An exposed stretch of beta structure poses a mixed chemical problem: backbone groups need hydrogen-bond partners, and nonpolar side chains lie right beside charged ones. That was the surface facing a nanobody designed against a DUF3019 domain-containing protein. Nothing was measured at the bench; all structures and effects on binding were computed.

Target: MYFRRWCYLLLAYPGTLLAEAPQEVTALSAIPNTCVALREGRHCYTEVVLSWQQPTIGNYCLRDATSKYIMQCWLKQQHGVFNYAFDSEQSLSFELFDSNTAKVIATTEVKLQWVYQNRQKKRRWRLF

Starting nanobody: EVQLLESGGGEVQPGGSLRLSCAASGFTGDLDVESWYRQAPGKQREWVSTIFGNGDTRYAESVKGRFTISRDNAKNTLYLQMSSLRAEDTAVYYCAKQVANPTSRNFNPKQYWGQGTLVTVKP

Predicted structure:
């Protein structure tokens, strides 16, 4: 019973300080930003939510950073969401760009990772 | 109905030049983003260059300064002027066109592909 640590100090934080912590908001994000495949070279499938926001209203498009394929555009808007059906055997990067100037504003990546059934236990055995 | 037809491929010596053409027919739409891609044997298709509706251009680093993308709107034809060609430029070249007629403020442009034209740079 020593203590019932005073949680009232913790309650003082949630309402005031965290309300203005949008500084972790990114201009373009992918959730999830990782796709886990069973083996190297296999296709990985996941649904990715690509979200963007900008401080100014404008004309914006979202594209594949490598192929420059445009997936979605938004006219006279400040934020948007696009659901991407990720199906790839490699990591992909995406760009948000100003559709009037072609200027790239932000980039995000969906990384491909592989599951190693013998990661820690069997890999260490092999490293010897 | 819609068609993209590439032409102008062929064999060329290193340092040579070729001009690729892509004739478009049957397209109706306002958003007009046109690109060249290439695929070397045993490799994935890679982006080469894009021209936007406002005339702005972008190039892959591997071709910047050597290739020029352009469009003739009267002929509805996309071009790729290739110069200082190298063996690593050997590939099948594809044109691609994204078209949109937005009826809302959120839209997804459609992408169309040509069948490709082969460029071979002899060693």
């Amino acid at each position: 019973m020593y203590f019932r640590r005073w949680c009232y100090l913790l309650l003082a934080y949630p309402g005031t300080l965290l309300a203005e912590a949008p500084q972790e908001v990114t201009a373009l994000s992918a959730i999830p930003n990782t796709c886990v495949a069973l083996r190297e070279g296999r296709h990985c499938y996941t649904e990715v939510v690509l979200s963007w926001q900008q401080p100014t209203i404008g004309n914006y498009c979202l594209r594949d950073a490598t192929s420059k394929y445009i997936m979605q555009c938004w006219l006279k808007q400040q934020h948007g969401v696009f659901n991407y059906a990720f199906d790839s055997e490699q990591s992909l990067s995406f760009e948000l760009f100003d559709s009037n100037t072609a200027k790239v504003i932000a980039t995000t990546e969906v990384k491909l990772q592989w599951v190693y059934q013998n990661r820690q236990k069997k890999r260490r055995w092999r490293l010897f | 109905e819609v068609q993209l037809l590439e032409s102008g491929g062929g064999e060329v010596q290193p340092g040579g030049s070729l001009r690729l053409s892509c004739a478009a027919s049957g397209f109706t739409g306002d958003l007009d983003v046109e690109s060249w891609y290439r695929q070397a044997p045993g490799k994935q298709r890679e982006w080469v260059s894009t021209i936007f509706g406002n005339g702005d251009t972008r190039y892959a680093e591997s071709v910047k300064g050597r290739f020029t993308i352009s469009r003739d709107n009267a002929k509805n034809t996309l071009y790729l002027q290739m110069s200082s060609l190298r063996a690593e430029d050997t590939a099948v070249y594809y044109c691609a066109k994204q078209v949109a007629n937005p009826t809302s403020r959120n839209f997804n442009p459609k992408q169309y592909w040509g069948q490709g034209t082969l460029v071979t740079v002899k060693p």

Numbering runs sequentially along each chain and follows no antibody scheme. At the start, the binder's CDR3 lay along target residues Y69 to Q77, with binder R105 and F107 pairing backbone to backbone with target L75 and C73. CDR2 met target N100 and A102, binder V33 rested on target I70, and framework residues Y37 and W47 covered the target loop around S67.

The first variant combined R to F at position 58 with P to F at position 109, and was predicted to bind far less tightly than the start, which remained the running best. Binder R58 had hydrogen-bonded to the backbone of target A102, and P109 had sat against target I70. The variant could not be placed reliably, and neither edit could be blamed alone.

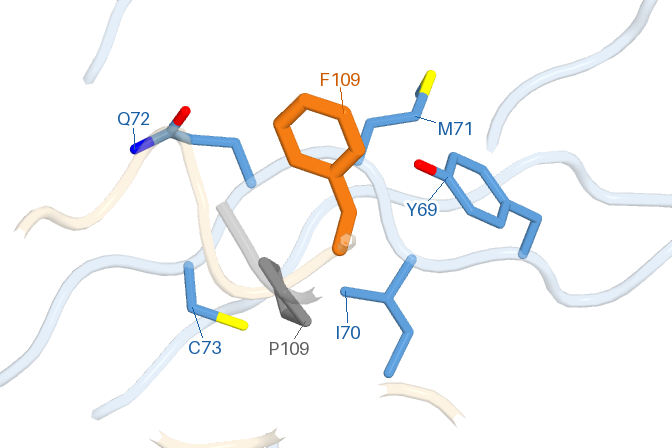
P to F at position 109, overlaid on the earlier pose near target Y69 to C73, with the old side chain gray, the new one orange and target residues blue. Only one of the repeated predictions is pictured each time, with dashes for its possible hydrogen bonds; only those that persist from model to model count as bonds in the text.

Introducing D to E at position 56 was predicted to leave binding about intact. This CDR2 aspartate had only grazed target T101 and A102, and the longer glutamate made no lasting contact, so there was apparently little to lose. D56 stayed.

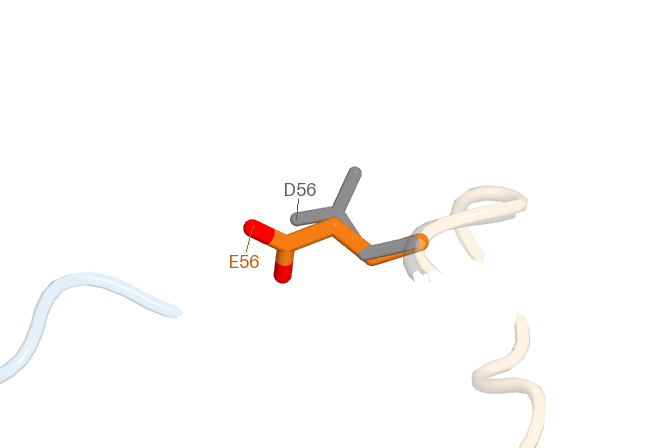
D to E at position 56, with the old binder overlaid on the new pose and no target residue near enough to draw.

The variant with F to L at position 107 was modelled as a much weaker binder than the running best. Binder F107 had made backbone hydrogen bonds with target Q72 and C73 while packing against C73 and L75. Leucine offers the same backbone yet gave no dependable pose, suggesting that the broad aromatic ring helped seat this part of CDR3.

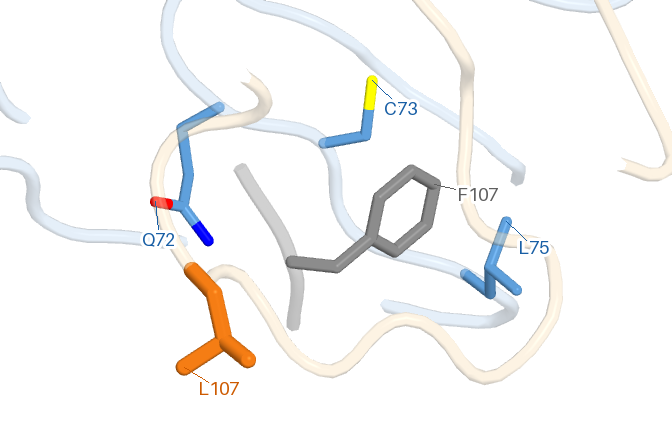
F to L at position 107, overlaid on the earlier pose beside target Q72, C73 and L75.

Under N to L at position 106, predicted affinity moved downward. Binder N106 had lain against target W74 and hydrogen-bonded to Q77. A leucine side chain cannot form that bond, but with the variant's placement uncertain, the cause remained open.

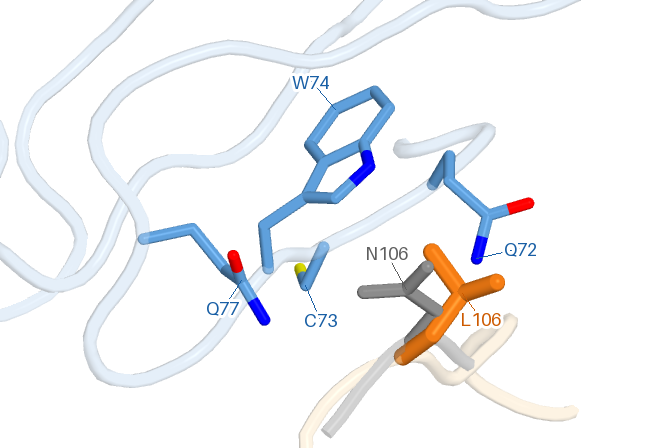
N to L at position 106, with target Q72, C73, W74 and Q77.

A variant pairing F to N at position 107 with N to M at position 108 performed far worse than the running best in the predictions. It gave up the ring that had covered target C73 and L75, along with the asparagine that had bonded to the backbone of target M71. No trustworthy pose emerged, and either loss could have contributed.

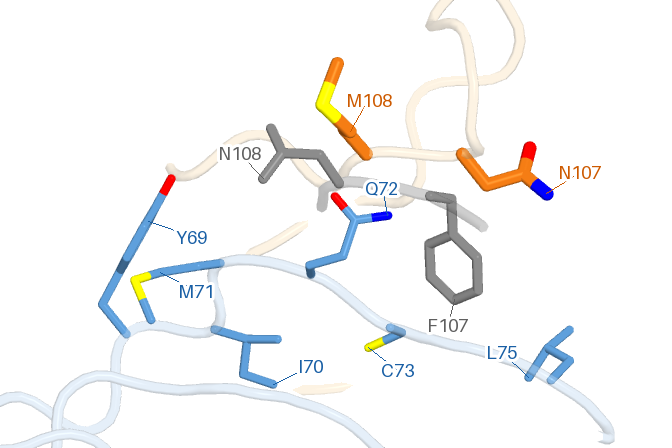
F to N at position 107 and N to M at position 108, overlaid on the earlier pose near target M71, Q72, C73 and L75.

Together, R to V at position 105 and N to L at position 106 hindered predicted binding. Binder V105 kept the backbone pairing and packing with target L75, and L106 still lay on target W74, but the hydrogen bonds to the target's K76 backbone and Q77 disappeared. A new bond from binder W47 to the backbone of target S67 apparently did not compensate.

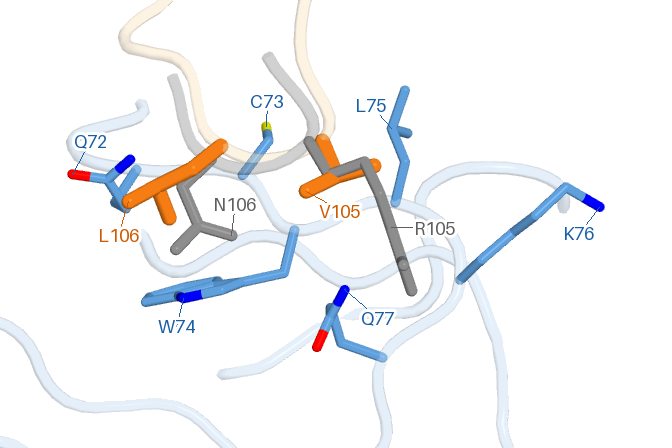
R to V at position 105 and N to L at position 106, along target Q72 to Q77.

With F to W at position 52 and Q to F at position 98, the binder was expected to hold the target far less tightly. Binder F52 had touched target A102, while Q98 had leaned on target Y69 and I70 and bonded to the I70 backbone. Both edits added bulk, making crowding plausible, though there was no reliable structure to confirm it.

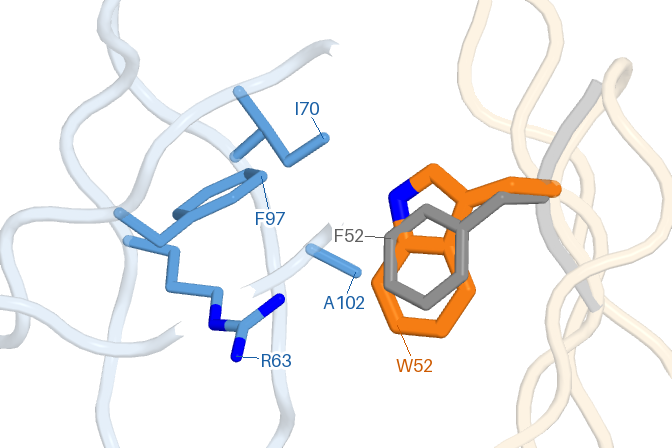
F to W at position 52, overlaid on the earlier pose among target R63, I70, F97 and A102.

Introducing L to F at position 31 and N to S at position 54 raised predicted binding greatly, and this variant became the running best. In CDR1, L31 had made no consistent contact, whereas F31 reached target C61, I70 and C73, a nonpolar patch well suited to a ring. Binder S54 preserved the bond to the backbone of target N100. Elsewhere, binder P102 gained contact with target L75 and binder R58 bonded to the target's T101 backbone, while W47 stopped packing against target S67. The new ring looked like the main contributor, but this pair alone could not establish that.

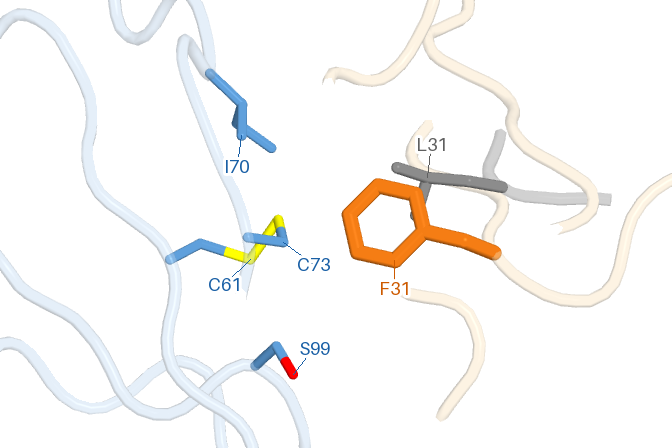
L to F at position 31, with target C61, I70, C73 and S99.

Built from that new running best, the variant with F to I at position 31 was computed to be the weaker binder. Isoleucine only brushed target I70 and C73, binder V33 lost target I70, and the framework contacts around target S67 rearranged. Since binder S54 was still present, this isolated a contribution from F31, whose ring probably reached where leucine and isoleucine fell short.

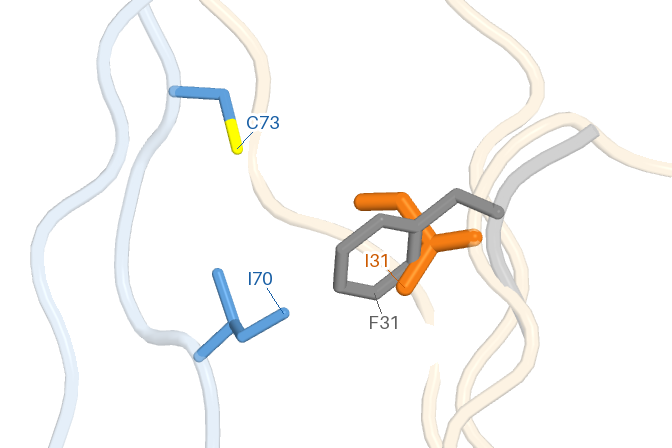
F to I at position 31, with the old binder overlaid on the new pose beside target I70 and C73.

Under P to V at position 109, modelled affinity fell sharply. Binder P109 had by then been nestled against both target I70 and C73, and the valine variant had no convincing pose. Valine is also small and nonpolar, so proline's restraint on the loop backbone may have been what mattered.

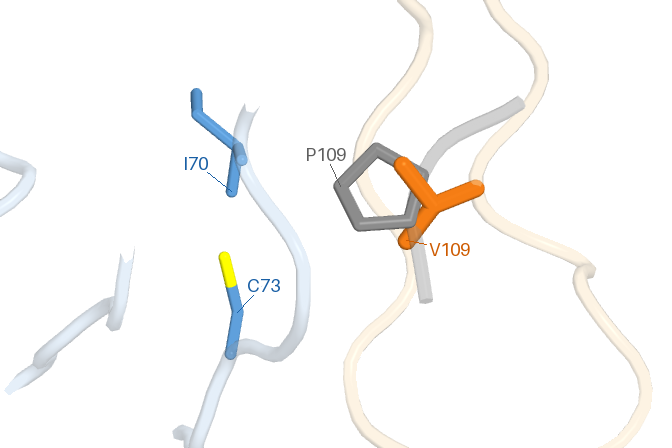
P to V at position 109, overlaid on the earlier pose beside target I70 and C73.

The variant with Q to A at position 98 performed about on par with the running best in the predictions. Alanine still touched target I70 but gave up the bond to its backbone and the contact with target Y69. Those interactions seemed to bring little net benefit, although Q98 was retained.

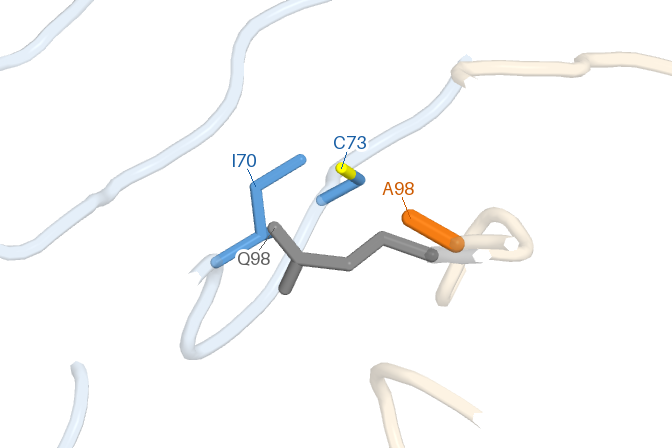
Q to A at position 98, with the old binder overlaid on the new pose near target I70 and C73.

Combining Q to M at position 98 with N to Y at position 106 severely hindered predicted binding. The original residues had engaged target Y69 and I70, and W74 and Q77, respectively. Their replacements could not be located with confidence, so the contacts did not explain the size of the drop.

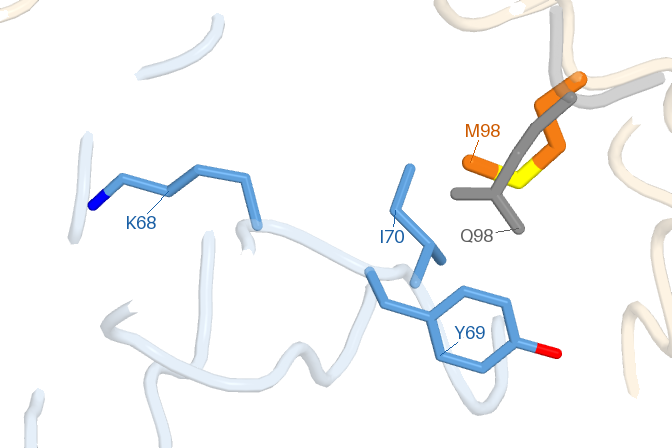
Q to M at position 98, overlaid on the earlier pose by target K68, Y69 and I70.

On its own, R to L at position 58 was predicted to leave the binder holding far less tightly. Binder R58 had bonded to the backbones of target T101 and A102 and rested against A102. Leucine yielded no settled pose, hinting that this position needed a side chain capable of polar interactions.

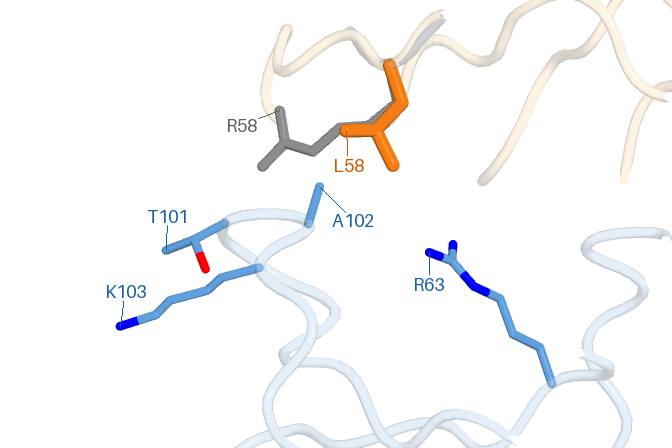
R to L at position 58, overlaid on the earlier pose near target R63, T101, A102 and K103.

Introducing N to M at position 106 raised computed binding, and the edit was carried forward. Methionine traded the hydrogen bond to target Q77 for packing across target Q72 as well as W74, so that bond was dispensable here. Its flexible, unbranched chain may have fitted better than leucine's, though leucine had been tried in an earlier background.

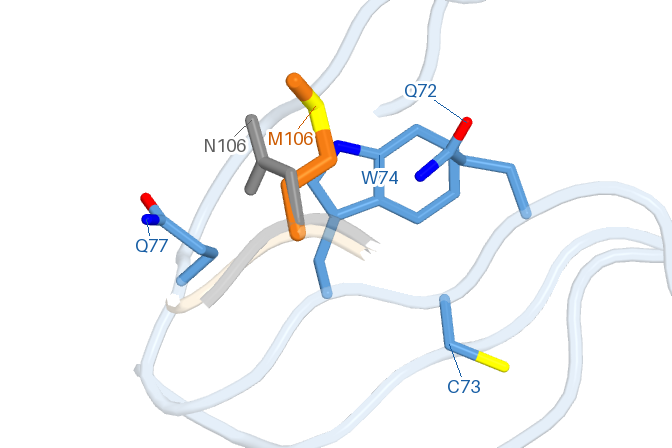
N to M at position 106, with target Q72, C73, W74 and Q77.

The variant with R to E at position 58 was predicted to be the stronger binder and became the running best. Glutamate exchanged arginine's contacts with target A102 for a salt bridge to target R63. Binder D56 also settled against target A102, and binder N108 gained a hydrogen bond to target Q72. A negative charge probably suited the neighbourhood of R63 better than a positive one, whereas leucine had offered no polar interaction at all.

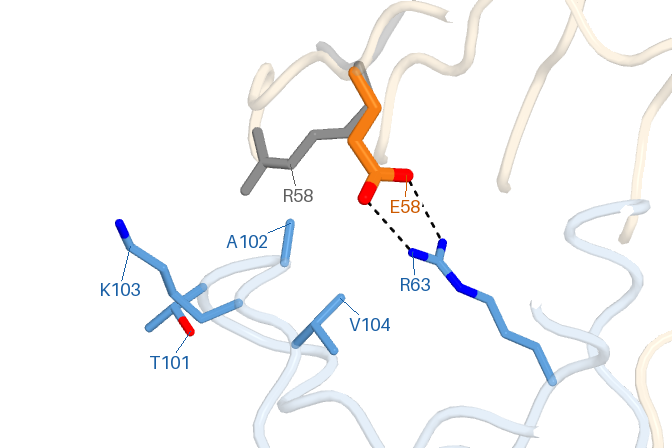
R to E at position 58, with target R63 and T101 to V104.

Under M to Y at position 106 plus N to S at position 108, predicted affinity hardly moved, and neither edit was kept. Binder Y106 lay against target Q72 and W74, and S108 reproduced the bonds to target Q72 and the M71 backbone, while binder P109 lost touch with target C73. Tyrosine could therefore be accommodated at 106, at least in this combination.

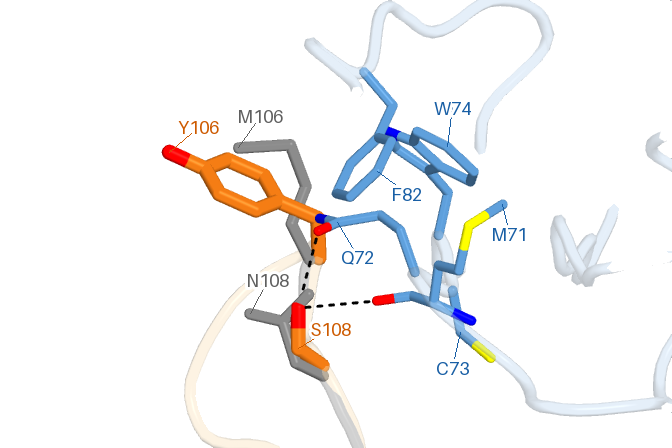
M to Y at position 106 and N to S at position 108, with target M71 to W74 and F82.

A variant with F to W at position 52 and P to F at position 109 was computed to perform far worse than the running best. Binder W52 kept target F97 and A102 and added I70, and F109 still contacted target I70 and C73. However, binder F31 lost target C61, I70 and C73 entirely. The larger rings may have crowded it off that patch, although their separate effects were unresolved.

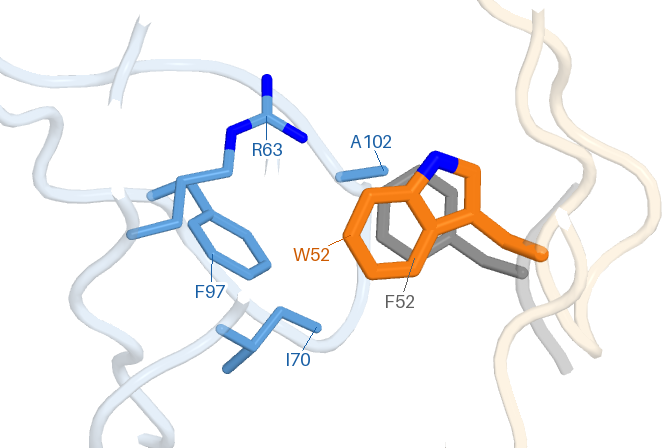
F to W at position 52, with target R63, I70, F97 and A102.

The best design overall carried L to F at position 31, N to S at position 54, R to E at position 58 and N to M at position 106. Its interface was modelled with confidence, and it was predicted to bind far better than the start.

Final nanobody: EVQLLESGGGEVQPGGSLRLSCAASGFTGDFDVESWYRQAPGKQREWVSTIFGSGDTEYAESVKGRFTISRDNAKNTLYLQMSSLRAEDTAVYYCAKQVANPTSRMFNPKQYWGQGTLVTVKP

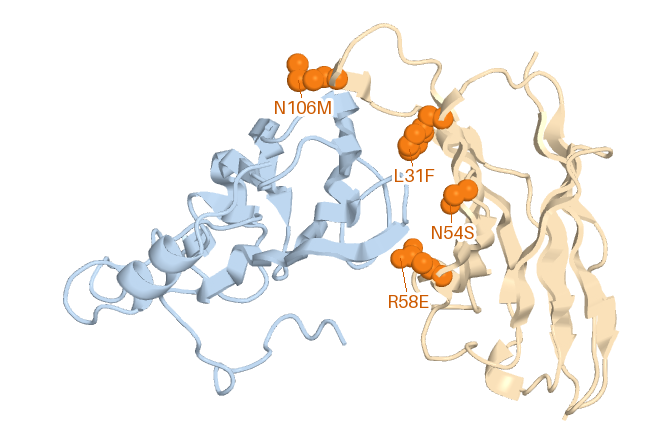
The whole final complex, with the target pale blue, the binder pale orange and side chains that differ from the start as orange spheres.

Taken together, the predictions favored a binder that paired its CDR3 backbone with target C73 and L75 and covered the adjoining nonpolar surface. That meant phenylalanine at binder positions 31 and 107, proline at 109, and a flexible nonpolar side chain such as methionine at 106 against target W74. Around this core they favored an acidic residue at binder position 58 facing target R63, while asparagine or serine at binder position 108 supplied hydrogen bonds to target M71 and Q72. Binder position 56 tolerated glutamate, and 98 tolerated alanine.

The predictions argued against smaller aliphatic residues at binder positions 31 and 107, leucine at 58 or 106, and replacing P109. They also disfavored every combination that added bulky rings at 52, 98 or 109, where the space around target I70 appeared to be limited.